# Editing a minibinder against a Collimonas prevent-host-death protein

The target was a prevent-host-death family protein from Collimonas.

Target sequence: MNVEMTEKMHRQVTVAFEKIIASGKQQILTWNGEKIVVTPIDGKRAPKLFEQSNCLGVYDVDSTSEQILIDLFVVIEKKD

Starting minibinder sequence: SLLRIVEKAFRIAESFSGITSLIILYERDPDEPESSLAGVRLYFRFELASGNSVEIVFDGRKEKLFIFWRSKNDQ

Folding the sequences together gives this model.
Amino acid sequence: MNVEMTEKMHRQVTVAFEKIIASGKQQILTWNGEKIVVTPIDGKRAPKLFEQSNCLGVYDVDSTSEQILIDLFVVIEKKD
Amino acid sequence: SLLRIVEKAFRIAESFSGITSLIILYERDPDEPESSLAGVRLYFRFELASGNSVEIVFDGRKEKLFIFWRSKNDQ
């Protein structure tokens, strides 16, 4: 099965994320290839889901994805 | 808009290989107006078909994207 169903995934996540923004609540969205689950974040504890080692770069939010990707591929190639 | 940032994060992650699962954590500073991105932080974790992972953090106050890579070979 092609789990890279880009258009369907983007649409599903976008719709779910719009609802999250509208709620004003801190929430976690998960997508497992077929199904989206939205779970509230209780309180002020940030999950320790992200161990931030191996930073590849820091980019202005206004940078295009293409500009960012060009830099990232160079950095990743060097690490391999 | 936050949707543009989500789309950018998808574009970055899927350009390496297919996305098999993802997590988006949305945090918002309650003292900031809802229309302001300055109080927003988004955390993305993308699991890729290659077995590698891409983690992306959007920091609304700094207006920056922080991009992290986790190779399956580094684990």

All structures here were predicted, and all changes in binding were computed from those structures rather than measured.

## The fourth strand and the helix

The first design put lysine in place of Arg4 and leucine in place of Ile67 in the binder, and was computed to be unfavorable. Neither side chain at helix position 4 made a lasting target contact. On the fourth strand, Leu67 kept the backbone hydrogen bonds to target Leu56 and Gly57 and the packing against Tyr59 and Leu72, and added Ile68. Elsewhere, contacts with target Phe50 were rearranged and one with Thr14 was lost, leaving no clear cause. The starting binder remained the parent sequence, the basis for further edits.

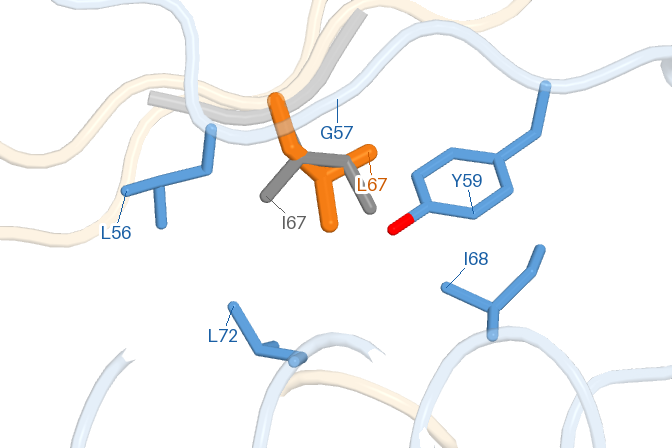
Leucine in place of Ile67 beside target Leu56, Gly57, Tyr59, Ile68 and Leu72, with the old side chain gray, the new one orange and target residues blue. Here and below, any dashes link polar atoms that lie close in one sampled model; a bond that most other predictions lack is treated as absent in the text.

Isoleucine in place of Lys8, with leucine in place of Phe10, was computed to be neutral. Lacking lysine's amino group, Ile8 gave up hydrogen bonds to the backbone of target Val61 and Ser63. Leu10 still lay against target His10 and Val13 and also reached Met9. Gains and losses along the helix may have balanced, and neither edit was kept.

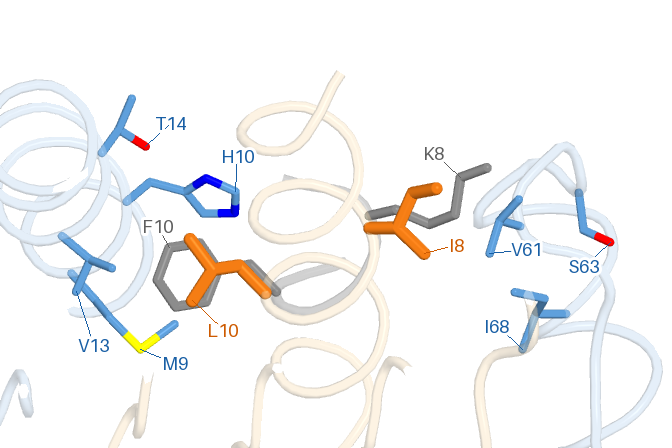
Isoleucine in place of Lys8 and leucine in place of Phe10, near target Met9, His10, Val13, Val61 and Ser63.

## The first strand and the loop before it

Asparagine in place of Leu22 and arginine in place of Glu27 were together computed to be strongly unfavorable. No reliable bound structure emerged. In the parent sequence, Leu22 nestled against target Met9, Val13 and Trp31, whereas Glu27 only grazed the target. A polar amide would plausibly suit that hydrophobic patch poorly, though the arginine could also have contributed.

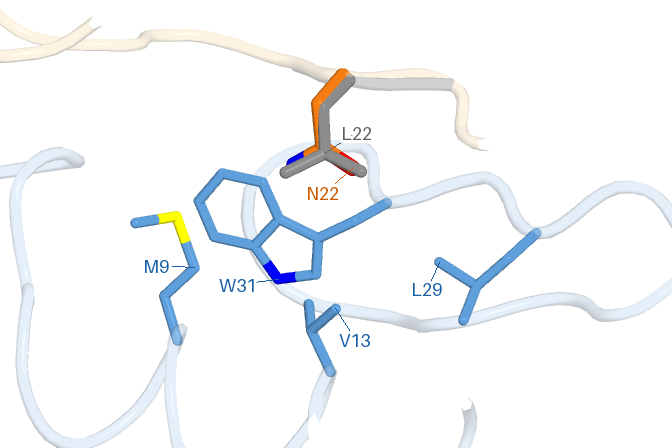
Asparagine in place of Leu22, overlaid on the parent pose beside target Met9, Val13, Leu29 and Trp31.

A design with serine in place of Tyr26 and glycine in place of Phe58 was computed to be unfavorable. Ser26 preserved the backbone pairing with target Gln27 and hydrogen-bonded to the backbone of Lys25, but no longer covered Phe17 and Ile20. On the third strand, Gly58 had no side chain to lay against target Val61. Either loss of nonpolar contact could have been costly.

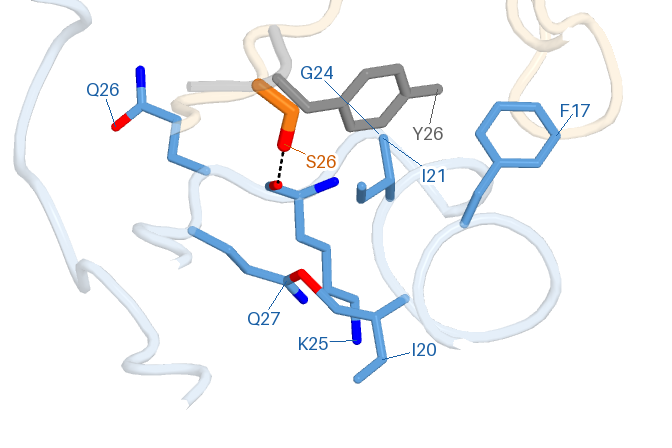
Serine in place of Tyr26, near target Phe17, Ile20, Lys25 and Gln27.

With proline in place of Ser15 and threonine in place of Tyr26, the computed effect was neutral, and the parent sequence stayed. Pro15 touched target Leu69 as serine had. Thr26 retained both the pairing with target Gln27 and the packing against Phe17 and Ile20, suggesting that a small branched side chain could do some of the ring's work.

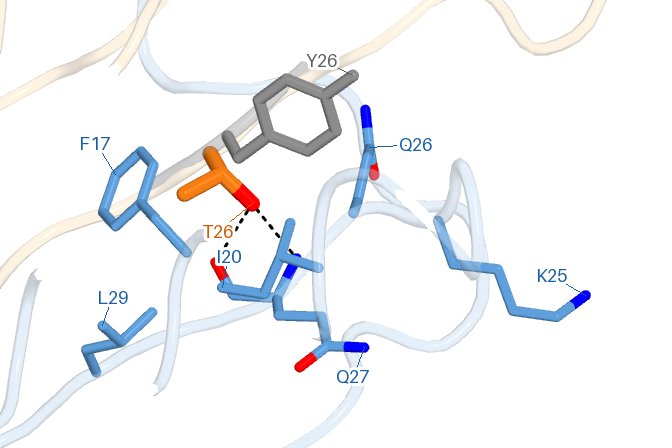
Threonine in place of Tyr26, near target Phe17, Ile20, Lys25 and Gln27.

Valine in place of Ile19 and leucine in place of Phe44 were computed to be neutral and were not retained. The shorter loop residue, Val19, still reached target Met9. On the second strand, Phe44 had only brushed target Phe50, so little was lost when leucine made no persistent contact.

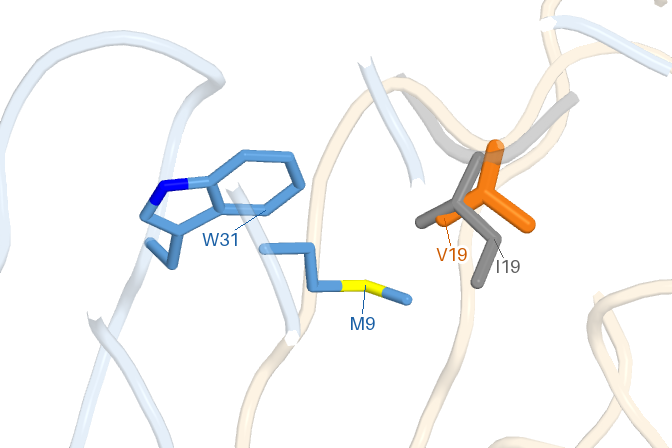
Valine in place of Ile19, beside target Met9 and Trp31.

## The two strands that pair with the target

Phenylalanine in place of Tyr43, combined with glutamate in place of Ile67, was computed to be unfavorable. Binder residue 43 shifted from target Phe50 to Ala46 and Pro47. Glu67 kept its backbone bonds and formed a hydrogen bond to target Tyr59, but lost Leu72. A carboxylate among nonpolar groups may have carried a desolvation cost, although its effect was not isolated.

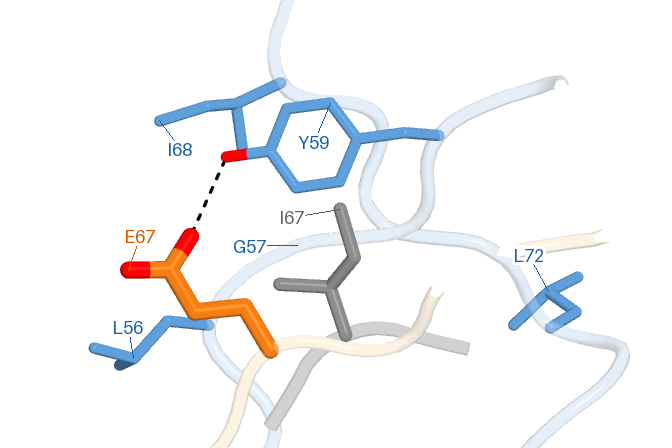
Glutamate in place of Ile67, among target Leu56, Gly57, Tyr59, Ile68 and Leu72.

Leucine in place of Phe10, combined with isoleucine in place of Leu25, was computed to be favorable. Leu10 again added target Met9 to its contacts. Ile25 stayed against target Ile28 but exchanged Ile41 and Phe50 for Pro47, while binder Val57 picked up target Phe50. Beta-branched residues generally suit strands, so Ile25 may have steadied the pairing; alternatively, Leu10 may have offered a benefit previously masked by Ile8. Both edits entered the parent sequence.

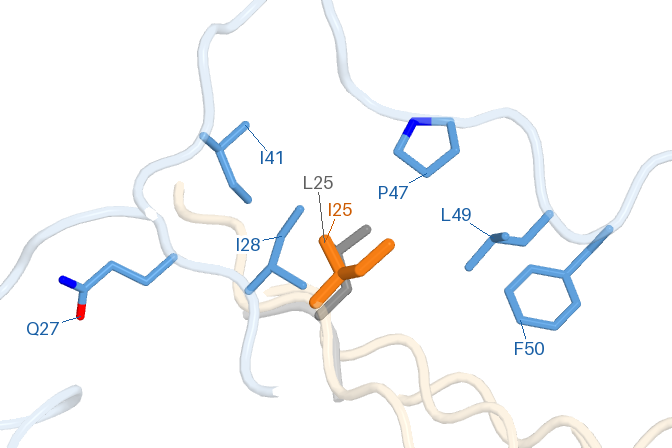
Isoleucine in place of Leu25, near target Ile28, Ile41, Pro47 and Phe50.

Against this parent, tyrosine in place of Ile25 and arginine in place of Ile67 were computed to be neutral. The larger Tyr25 extended to target Arg45 and Ala46. Arg67 lost target Leu72 but still lay along Leu56 and Tyr59 and made additional hydrogen bonds to both. Arginine's long aliphatic stem may have made its charge tolerable, or the tyrosine may have offset a penalty. Neither edit was adopted.

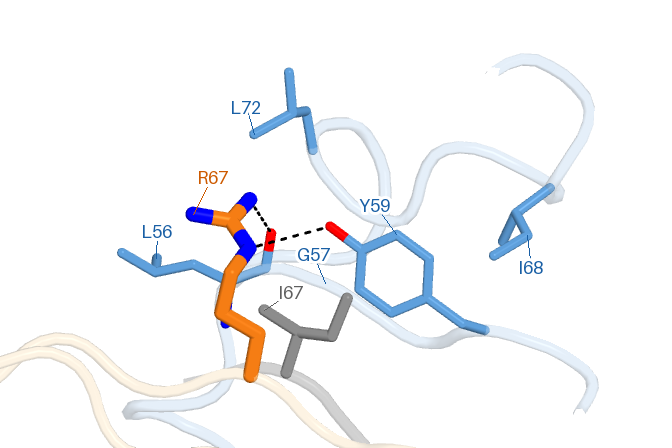
Arginine in place of Ile67, among target Leu56, Gly57, Tyr59, Ile68 and Leu72.

The next design carried asparagine in place of Gly18 and arginine in place of Ile23, and was computed to be strongly unfavorable. It could not be placed on the target with confidence. Gly18 had only skimmed target Met1, and Ile23 target Ile28, Leu29 and Thr30, so the old contacts explained little. The loop may have needed glycine's flexibility, or arginine may have crowded the paired strands.

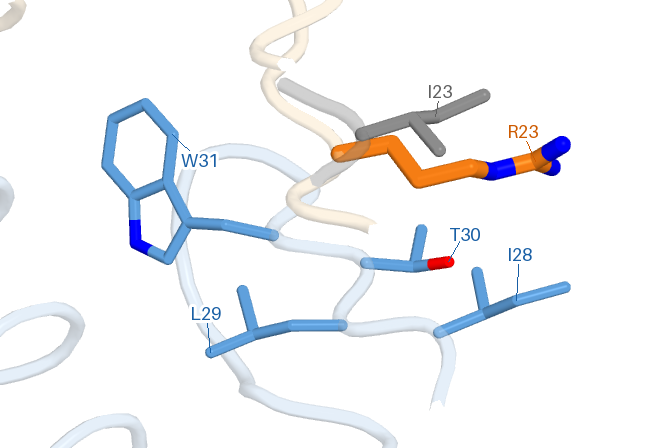
Arginine in place of Ile23, overlaid on the parent pose beside target Ile28, Leu29, Thr30 and Trp31.

For tryptophan in place of Tyr26 and histidine in place of Arg28, the computed effect was unfavorable. Trp26 spread onto target Ile21 and Gln26 but lost the backbone pairing with Gln27. His28 kept a bond to target Gln26 but lacked arginine's bond to the backbone of Gly24. The extra packing apparently did not make up for the lost hydrogen bonds.

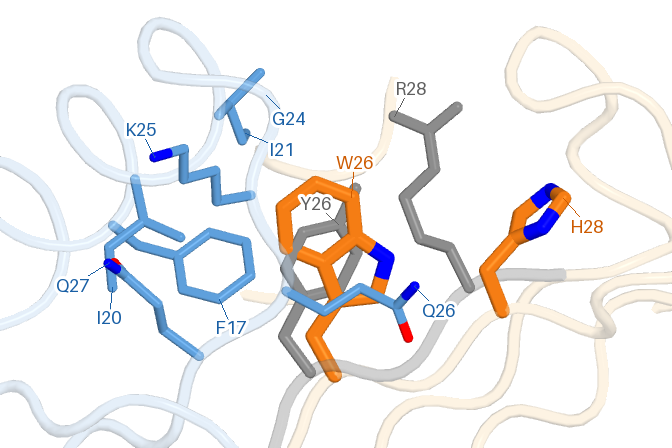
Tryptophan in place of Tyr26 and histidine in place of Arg28, near target Phe17, Ile20, Ile21, Gly24, Gln26 and Gln27.

Threonine in place of Ile23 and leucine in place of Ile67 were computed to be favorable, and both were carried forward. Thr23 remained in only light contact with the target strand, while Leu67 again added target Ile68. Because Leu67 had also appeared in an unfavorable design, its value could not be judged apart from its partner edit and parent sequence. Threonine may have helped by keeping a strand-friendly branched shape while adding a hydroxyl near target Thr30.

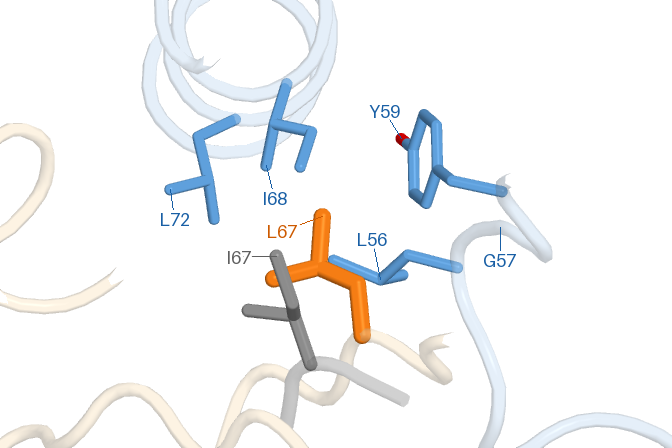
Leucine in place of Ile67, among target Leu56, Gly57, Tyr59, Ile68 and Leu72.

## Contacts with the target's helices

A design with alanine in place of Leu3 and isoleucine in place of Phe58 was computed to be strongly unfavorable. Leu3 had rested against target Thr14 and Glu18, contacts that alanine's methyl group did not maintain. Ile58 scarcely reached target Val61, which the phenyl ring had covered. Packing thus thinned at two separate sites, and either could have mattered.

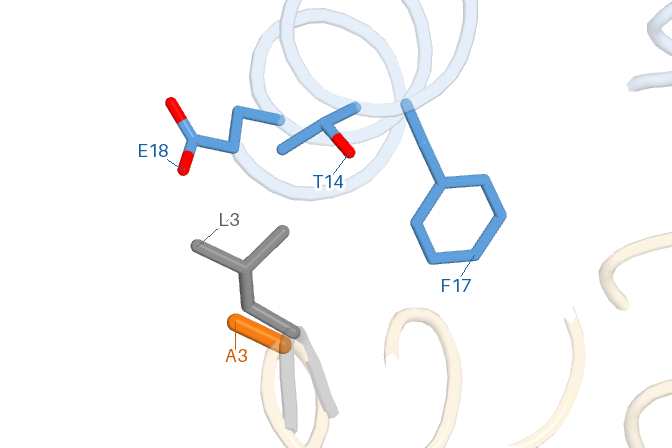
Alanine in place of Leu3, beside target Thr14, Phe17 and Glu18.

Arginine in place of Glu7, together with tyrosine in place of Phe46, was computed to be favorable and gave a new parent sequence. Direct contacts did not explain this: binder residue 7 only brushed target His10 before and after, and residue 46, on the second strand, had no lasting target contact. The effect may have been indirect, since binder Ser21 now met target Asn32, binder Thr23 hydrogen-bonded to target Thr30, and binder Ile24 lay against target Leu29.

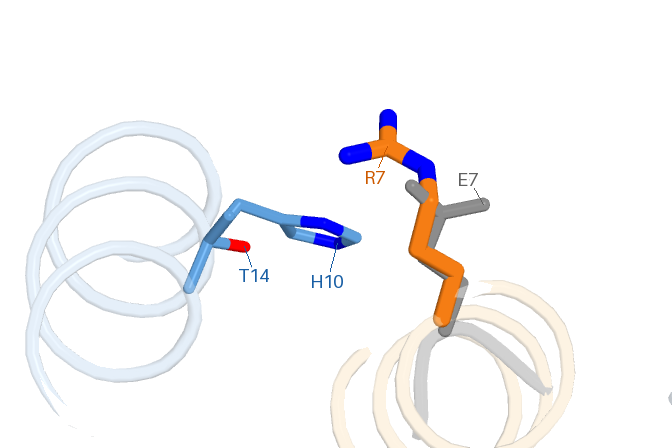
Arginine in place of Glu7, beside target His10 and Thr14.

With tyrosine in place of Phe16 and isoleucine in place of Val54, the design was computed to be unfavorable. In the loop, Tyr16 held target Phe73 and Ile76 but lost Leu72. On the third strand, Ile54 added target Val75 to Leu72 and Ile76. Both edits enlarged side chains facing the same hydrophobic helix, which may have had little tolerance for a hydroxyl or for added bulk.

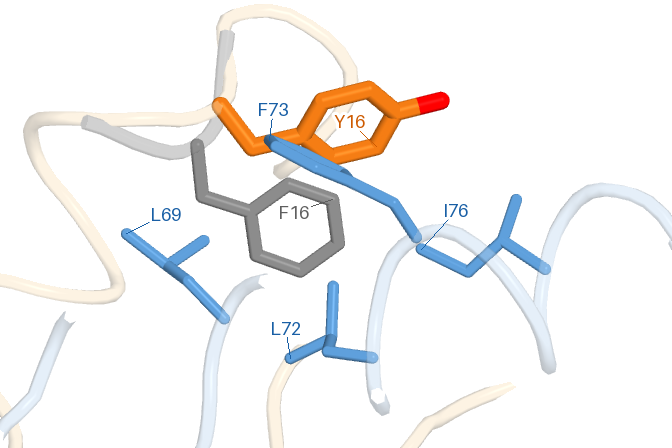
Tyrosine in place of Phe16, near target Leu69, Leu72, Phe73 and Ile76.

Phenylalanine in place of Glu14 and histidine in place of Arg28 were computed to be strongly unfavorable, with no dependable model of the complex. Glu14 had touched target Thr6 and hydrogen-bonded to His10, a bond that a phenyl ring could not reproduce. That loss was a plausible cause, but His28 had already appeared in an unfavorable design and may have shared responsibility.

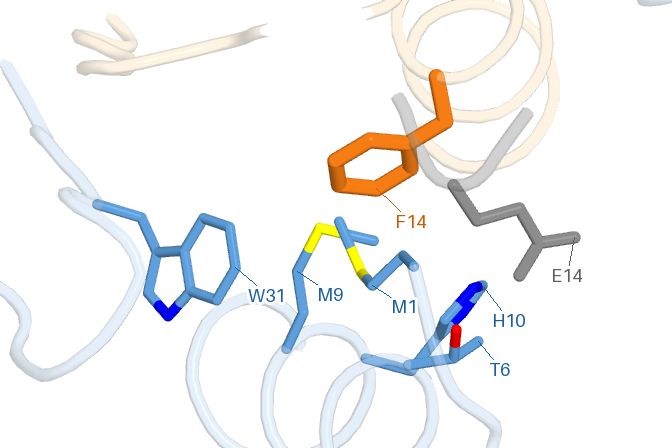
Phenylalanine in place of Glu14, overlaid on the parent pose near target Thr6, Met9, His10 and Trp31.

Alanine in place of Tyr26, with arginine in place of Phe66, was computed to be strongly unfavorable. Ala26 still touched target Phe17 and Ile20 but lost Lys25 and the backbone pairing with Gln27. On the fourth strand, Phe66 had spanned target Phe50, Gln52, Cys55 and Val58, of which arginine kept only Cys55. Disturbing both paired strands at once probably explained the size of the effect.

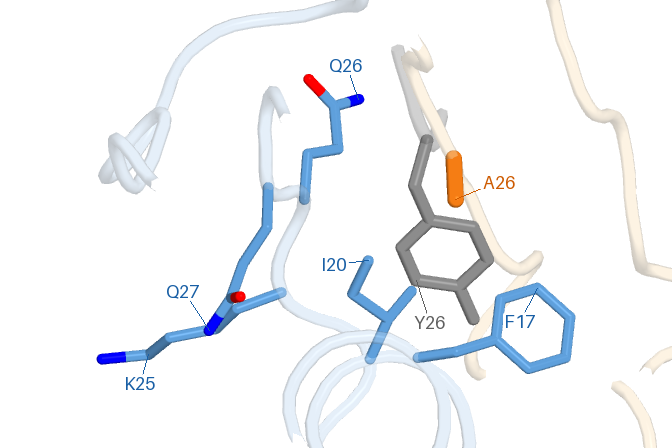
Alanine in place of Tyr26, near target Phe17, Ile20, Lys25 and Gln27.

## The whole interface

The best design carried Arg7, Leu10, Thr23, Ile25, Tyr46 and Leu67, and was computed to be far more favorable than the start, with a confidently predicted interface.

Final sequence: SLLRIVRKALRIAESFSGITSLTIIYERDPDEPESSLAGVRLYFRYELASGNSVEIVFDGRKEKLFLFWRSKNDQ

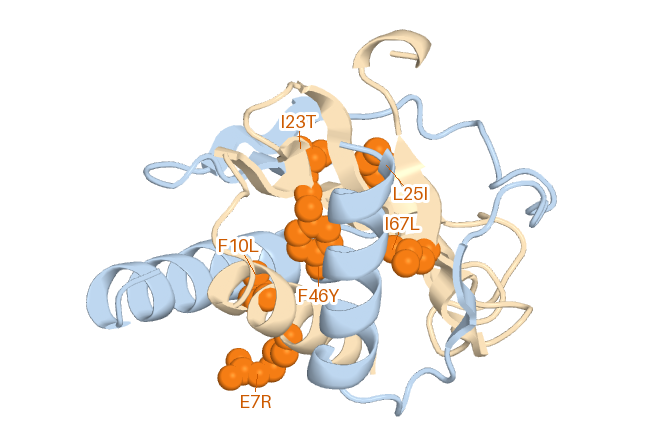
The final complex, with the target pale blue, the binder pale orange and side chains that differ from the start as orange spheres.

The predictions favored a binder that paired backbones with two target strands: binder residues 22, 24 and 26 with target Trp31, Leu29 and Gln27, and binder residues 65 and 67 with target Tyr59, Gly57 and Leu56. Around this frame they favored aliphatic side chains at binder positions 3 and 10 against the target's first helix, and at 22, 25 and 67 along the strands. Phenylalanines at binder positions 16, 58 and 66 covered the patches around target Phe73, Val61 and Phe50, respectively. Binder position 26 accepted tyrosine or threonine, the two residues that both packed against target Phe17 and Ile20 and preserved the strand pairing. Polar contacts joined binder Glu14 to target His10, binder Thr23 to target Thr30, and binder Lys8 to the target backbone.

Because edits came in pairs, the case against any single one remained an inference. With that limit, the predictions disfavored shrinking binder Leu3 or Phe58, putting polar groups at 16, 22 or 66, and using serine, alanine or tryptophan at 26. They also weighed against designs with phenylalanine at 14, asparagine at 18, arginine at 23, histidine at 28 or glutamate at 67.